The target was a DUF1878 family protein from Peribacillus.

Target sequence: MKDSNLEKLYEKVETLQFHQQLMLMMLGDVKDQLYVLIIKKNLSKQEAEELLELCENVSKEYKKQKAEGFLNFNPLLQELNNKMNSKITIKELVEACRKQGVYTEVMNEFHSKFV

Starting nanobody, numbered sequentially along the chain: QVQLQESGGGLVQAGGSLRLSCAASGGTSSLFEMAWFRQAPGKAREFAAGIRVKSGNTDYEDSVKGRFTISRDNAKNTMYLQMNSLKPEDTAVYYCAAQELPLALIPRDPSLYDYWGKGTQVTVSS

All structures and outcomes described here were computed predictions, not experimental measurements.

The N57F+L105G variant was predicted to bind about as tightly as the starting design. In the binder's CDR2, Asn57 had hydrogen-bonded to target Glu56 and Lys60, whereas phenylalanine simply lay against them. In CDR3, Gly105 gave up the leucine's contact with target Val102 and formed a backbone hydrogen bond to target Tyr103, while binder Ala104 lost its own. These exchanges may have balanced out, and the starting design remained the current lead.

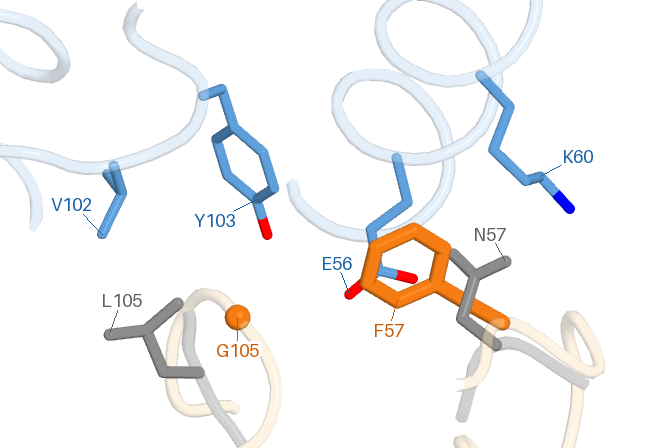
N57F+L105G near target Glu56, Lys60, Val102 and Tyr103, with old side chains in gray, new ones in orange and target residues in blue. These views use one predicted model apiece and draw its polar contacts as dashes; a bond that most other predictions lack is treated as absent in the text.

After S30V+K54P+S55Q+L103T, the binder was expected to hold the target more loosely than the current lead did. Binder Ser30 and Ser55 had only grazed the target, but Lys54 had formed a salt bridge with target Glu49, and Leu103 had rested on target Tyr35. Disturbing those last two contacts was a plausible cost, although the variant could not be placed reliably on the target.

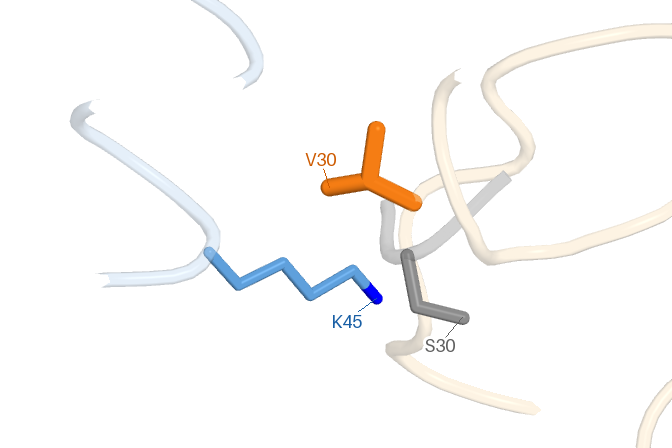
S30V near target Lys45, with the variant superimposed on the earlier pose.

With F32Y+E33Q+K54R+L105G, predicted affinity increased. Binder Arg54 kept the salt bridge to target Glu49 and also leaned against target Glu53. In CDR1, Tyr32 retained the phenylalanine's contact with target Glu49 but not with Leu52, and position 33 made no lasting contact before or after. Binder Gly105 again took over from Ala104 in bonding to target Tyr103. No single substitution could be credited, and all four were carried forward in the new lead.

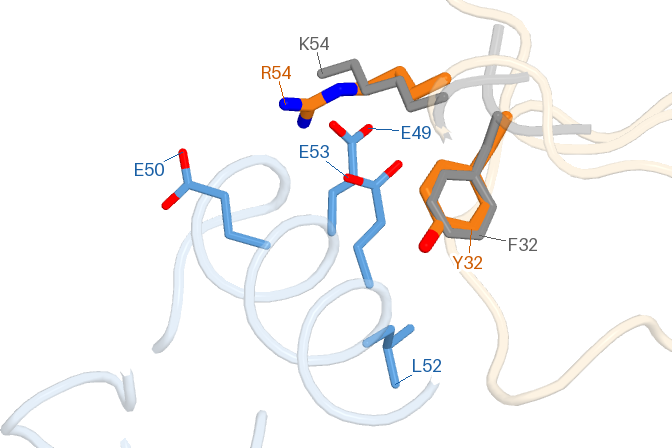
F32Y+K54R near target Glu49, Glu50, Leu52 and Glu53.

R52Y+R54E+E100D+G105A was predicted to be highly detrimental to binding relative to the current lead. Binder Arg52 and Arg54 had paired with Glu56 and Glu49 on a target helix, while binder Glu100 and Gly105 had made backbone hydrogen bonds to target Lys45 and Tyr103. No dependable complex emerged. Removing two positive charges and adding a negative one beside an acidic surface probably contributed to the loss.

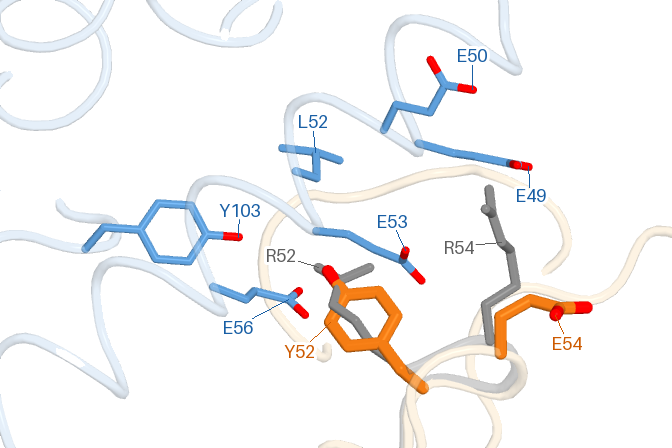
R52Y+R54E overlaid on the earlier pose, near target Glu49, Glu50, Glu53 and Glu56.

Taken alone, L103E was expected to make binding much weaker than in the current lead. The binder's Leu103, in CDR3, had packed against target Tyr35, and the glutamate variant had no well-defined bound position. Burying a carboxylate costs favorable interactions with water, so a charge was probably a poor replacement for a hydrocarbon side chain against this ring.

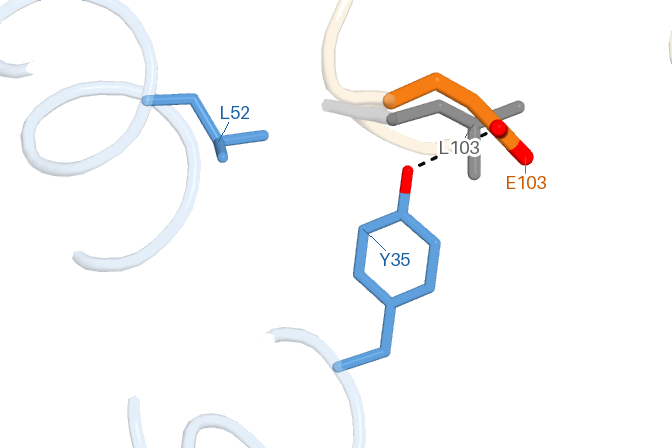
L103E beside target Tyr35 and Leu52.

After S55G, the modelled binder held on more loosely than the current lead did. Ser55, in CDR2, had made a backbone hydrogen bond to target Glu53, whereas glycine kept no consistent contact. Glycine allows a backbone many more conformations, so it may have loosened the loop that presented this bond.

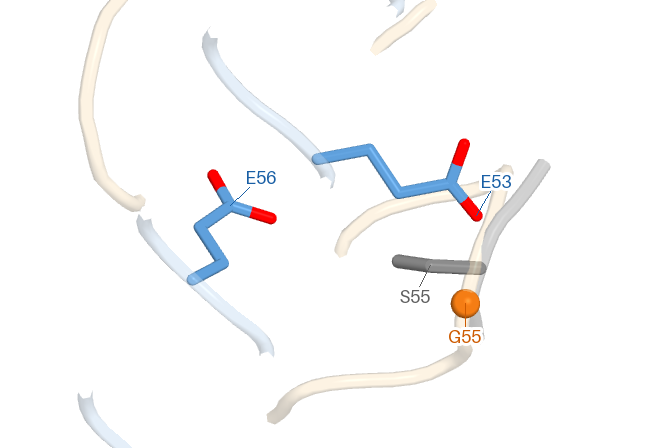
S55G beside target Glu53 and Glu56.

With Y32G, computed affinity stayed about the same. The binder lost the contact between its CDR1 ring and target Glu49, but its Arg54 gained a salt bridge to target Glu50. Either the ring contributed little or the new ion pair compensated for it. The current lead kept Tyr32.

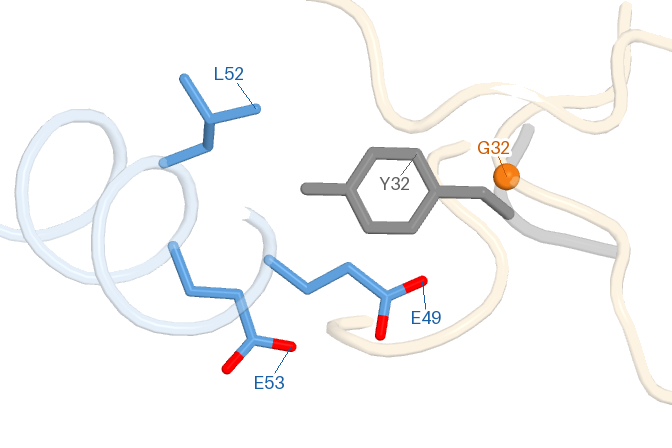
Y32G near target Glu49, Leu52 and Glu53.

R52K+S55N+P102S+L103F was predicted to be detrimental to binding. In the current lead, binder Arg52 had paired with target Glu56, and binder Ser55 had bonded to target Glu53. In CDR3, Pro102 had sat against target Lys45 and Glu49, and Leu103 against target Tyr35. The variant's placement was too uncertain to show which of these contacts had suffered.

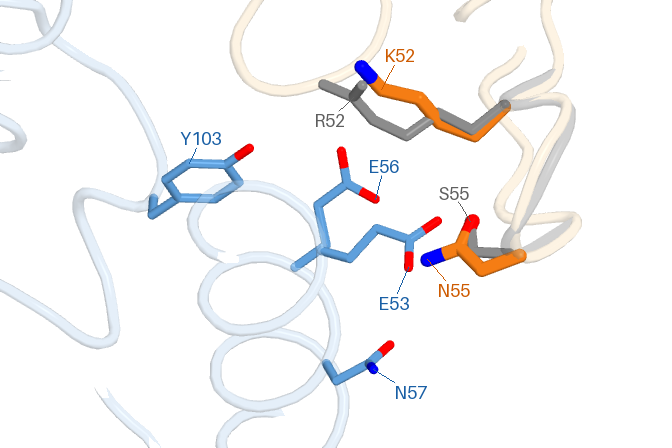
R52K+S55N superimposed on the earlier pose, near target Glu53, Glu56, Asn57 and Tyr103.

On its own, N57F gave a variant predicted to bind more tightly than the current lead. Binder Asn57 had hydrogen-bonded to target Glu56, whereas the ring spread across target Glu56, Ser59, Lys60 and Tyr103. Binder Ser55 gained hydrogen bonds to target Glu56 and Lys60, although binder Arg54 lost its salt bridge to target Glu49. Even charged residues have nonpolar stems, and these, with the tyrosine, probably made a good seat for a ring. Phe57 was carried forward. Its earlier pairing with L105G had been neutral, which suggested that accompanying residues could mask or alter its effect.

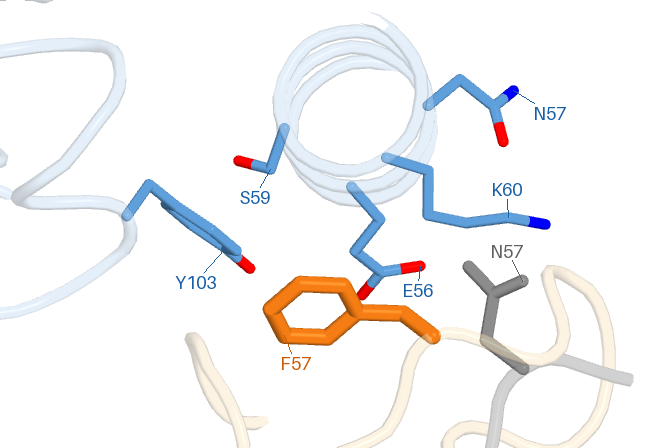
N57F among target Glu56, Asn57, Ser59, Lys60 and Tyr103.

After S55R, the binder's predicted hold was far looser than that of the current lead. Binder Ser55 had hydrogen-bonded to target Glu56 and Lys60, while arginine formed a salt bridge with target Glu53 instead. Contacts shifted elsewhere too: binder Tyr32 lost its hydrogen bond to target Glu49, and binder Ser30 and Glu100 gained backbone bonds to target Lys45. The long side chain apparently disturbed the fit by more than a new ion pair could repay.

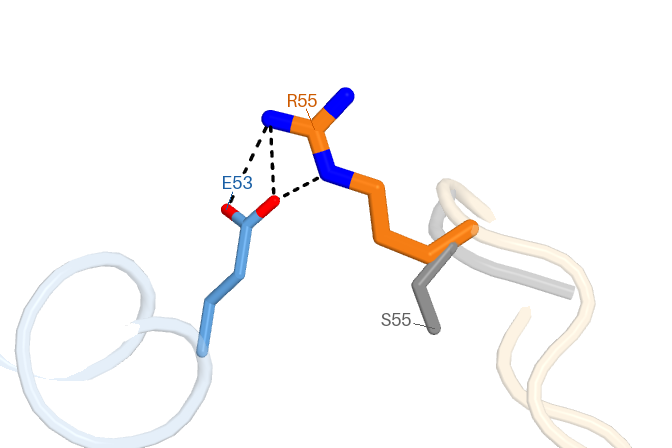
S55R beside target Glu53, with the old binder superimposed on the new pose.

With F57I+T58D+L103Y+G105I, expected affinity fell sharply. The substitutions removed the binder's well-seated Phe57 ring and put a branched side chain on Gly105, whose backbone had bonded to target Tyr103. Binder Thr58 and Leu103 had made only glancing contacts in the current lead. Without a trustworthy model of the complex, the loss could not be assigned to any one change.

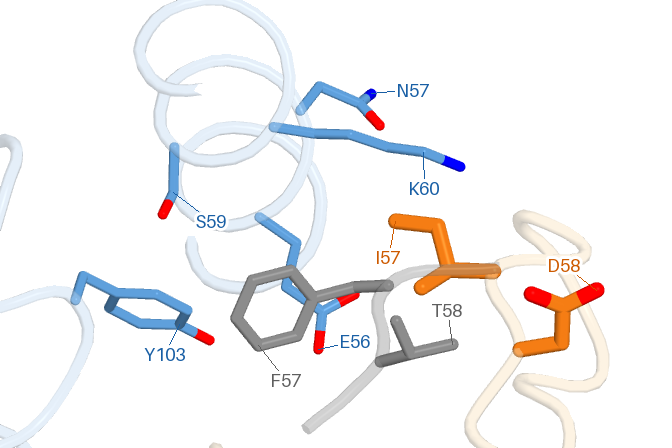
F57I+T58D near target Glu56, Ser59, Lys60 and Tyr103.

R54M was predicted to be strongly detrimental to binding. In the current lead, binder Arg54 had formed a salt bridge with target Glu53, and with methionine no convincing bound arrangement was found. Methionine is also long and flexible but is uncharged, so the result pointed to positive charge as the important property at this CDR2 position.

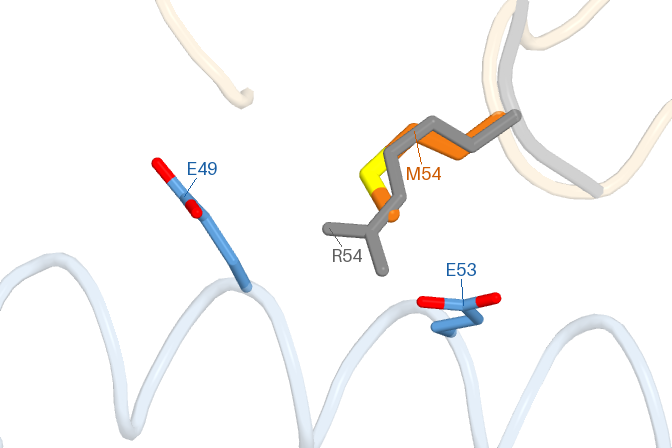
R54M overlaid on the earlier pose, beside target Glu49 and Glu53.

The R54K+P102L variant was predicted to bind more tightly than the current lead. Binder Lys54 preserved the salt bridge to target Glu53 and also packed against that residue. In CDR3, Pro102 had touched target Lys45 and Glu49, whereas leucine reached target Ala48, Glu49 and Leu52, a more hydrophobic patch that plausibly suited it. Binder Leu103 settled back onto target Tyr35, and framework Lys65 paired with target Glu105, while binder Tyr32 left target Lys45. Both substitutions entered the lead.

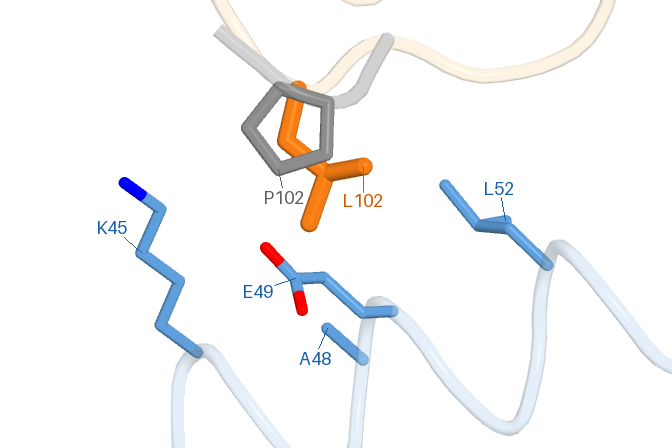
P102L near target Lys45, Ala48, Glu49 and Leu52.

After V53I+L101I, the binder was expected to hold on about as tightly as the current lead did. Neither position 53 in CDR2 nor position 101 in CDR3 engaged the target steadily before or after, consistent with these mild changes of shape having little effect. Neither substitution was kept.

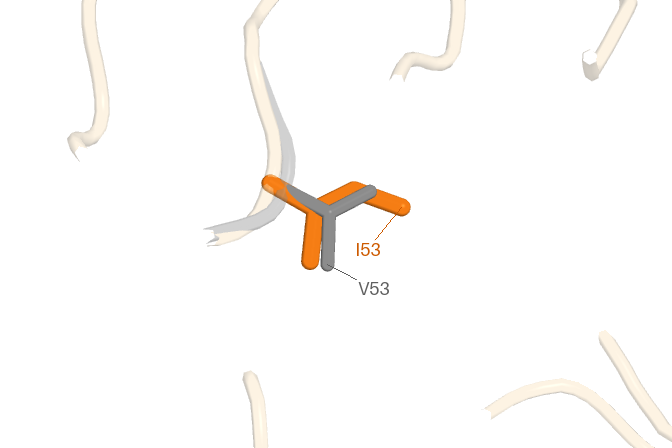
V53I, with no target residue close enough to be drawn.

With K54R, predicted affinity was essentially unchanged. Arginine made the same salt bridge and packing contact with target Glu53 as lysine had, although binder Lys65 and Leu103 lost their contacts with target Glu105 and Tyr35. Because this reversal left Leu102 in place, it indicated that P102L had supplied most of the gain from R54K+P102L. The current lead retained Lys54.

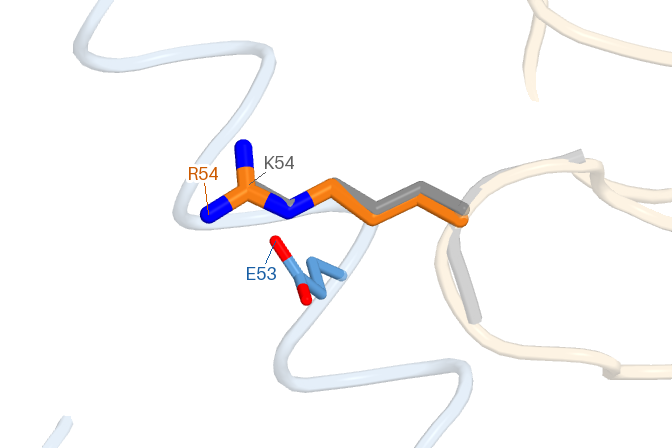
K54R beside target Glu53.

F57S+T58I was computed to be very unfavorable for binding relative to the current lead. A hydrogen bond from binder Ser57 to target Glu56 replaced the ring's broad packing, and binder Ile58 lacked the threonine's slight contact with target Lys63. Nearby, binder Lys54 lost its salt bridge to target Glu53 as binder Arg52 gained one, and binder Ser55 shifted from target Glu56 to Glu53. Losing the ring may have unseated CDR2, though the two substitutions were not separated.

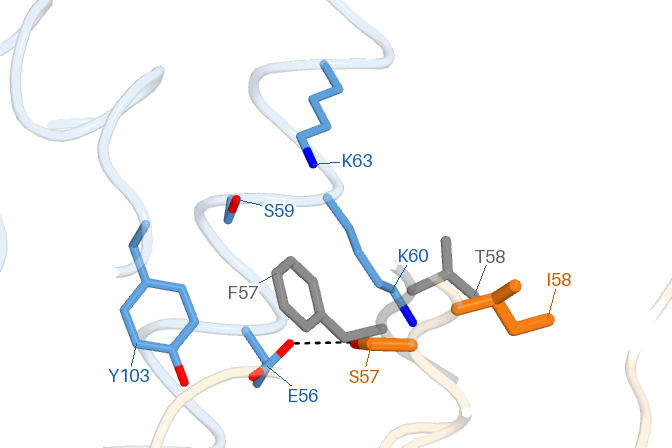
F57S+T58I near target Glu56, Ser59, Lys60, Lys63 and Tyr103.

The F57R+L103F variant was predicted to bind far less tightly than the current lead and could not be positioned with confidence. Binder Phe57 had covered a patch that included target Lys60, where arginine might have met repulsion. Binder Leu103 had lain on target Tyr35, where a rigid ring might have fitted poorly. Either change, or both, could have been responsible.

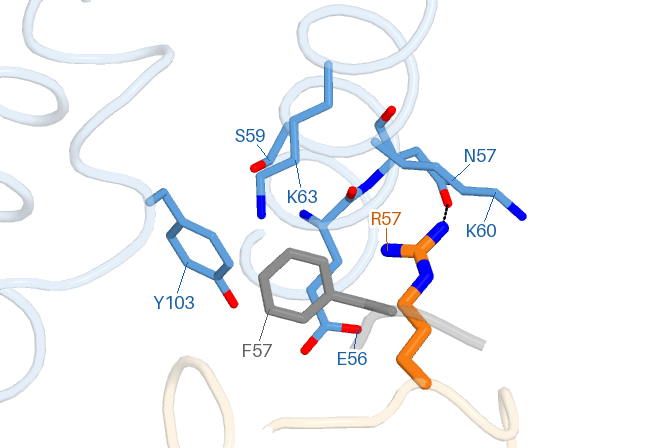
F57R near target Glu56, Ser59, Lys60, Lys63 and Tyr103.

The best design overall was therefore F32Y+E33Q+N57F+P102L+L105G, with position 54 restored to its original lysine. It was predicted to bind far better than the starting nanobody, and its interface was modelled with moderate confidence.

Final sequence: QVQLQESGGGLVQAGGSLRLSCAASGGTSSLYQMAWFRQAPGKAREFAAGIRVKSGFTDYEDSVKGRFTISRDNAKNTMYLQMNSLKPEDTAVYYCAAQELLLAGIPRDPSLYDYWGKGTQVTVSS

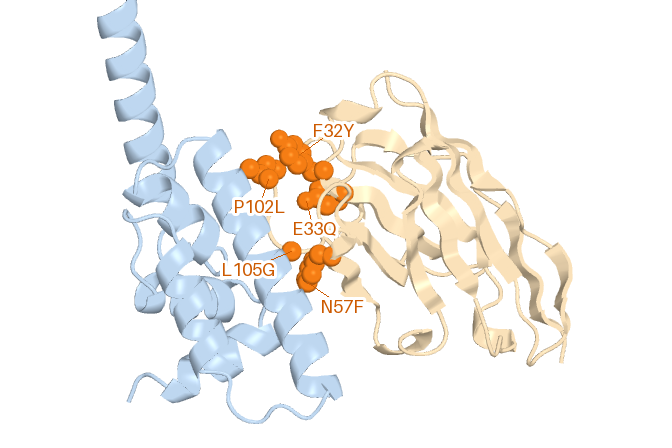
The final complex, with the target in pale blue, the binder in pale orange and side chains that differ from the start as orange spheres.

The predictions favored a binder that met this target's acidic helix with both positive charge and nonpolar packing. In CDR2, the best-supported choices were lysine or arginine at 54 for target Glu53, a small, hydrogen-bonding serine at 55, and phenylalanine at 57 across target Glu56, Ser59, Lys60 and Tyr103. Binder Arg52 paired with target Glu56, but was never changed alone. In CDR3, the predictions favored leucine at 102 against target Ala48 and Leu52, and leucine at 103 against target Tyr35. Binder Ala104 and Gly105 supplied backbone hydrogen bonds to target Tyr35 and Tyr103, although their separate contributions were not established.

The predictions disfavored removing the charge at binder position 54, placing glycine or arginine at 55, and placing glutamate at 103. Every other replacement of Leu103, and every replacement of Phe57, also appeared in a poorer variant, though always alongside other substitutions. By contrast, the binder's ring at 32 appeared dispensable when tested, and positions 53 and 101 tolerated conservative changes.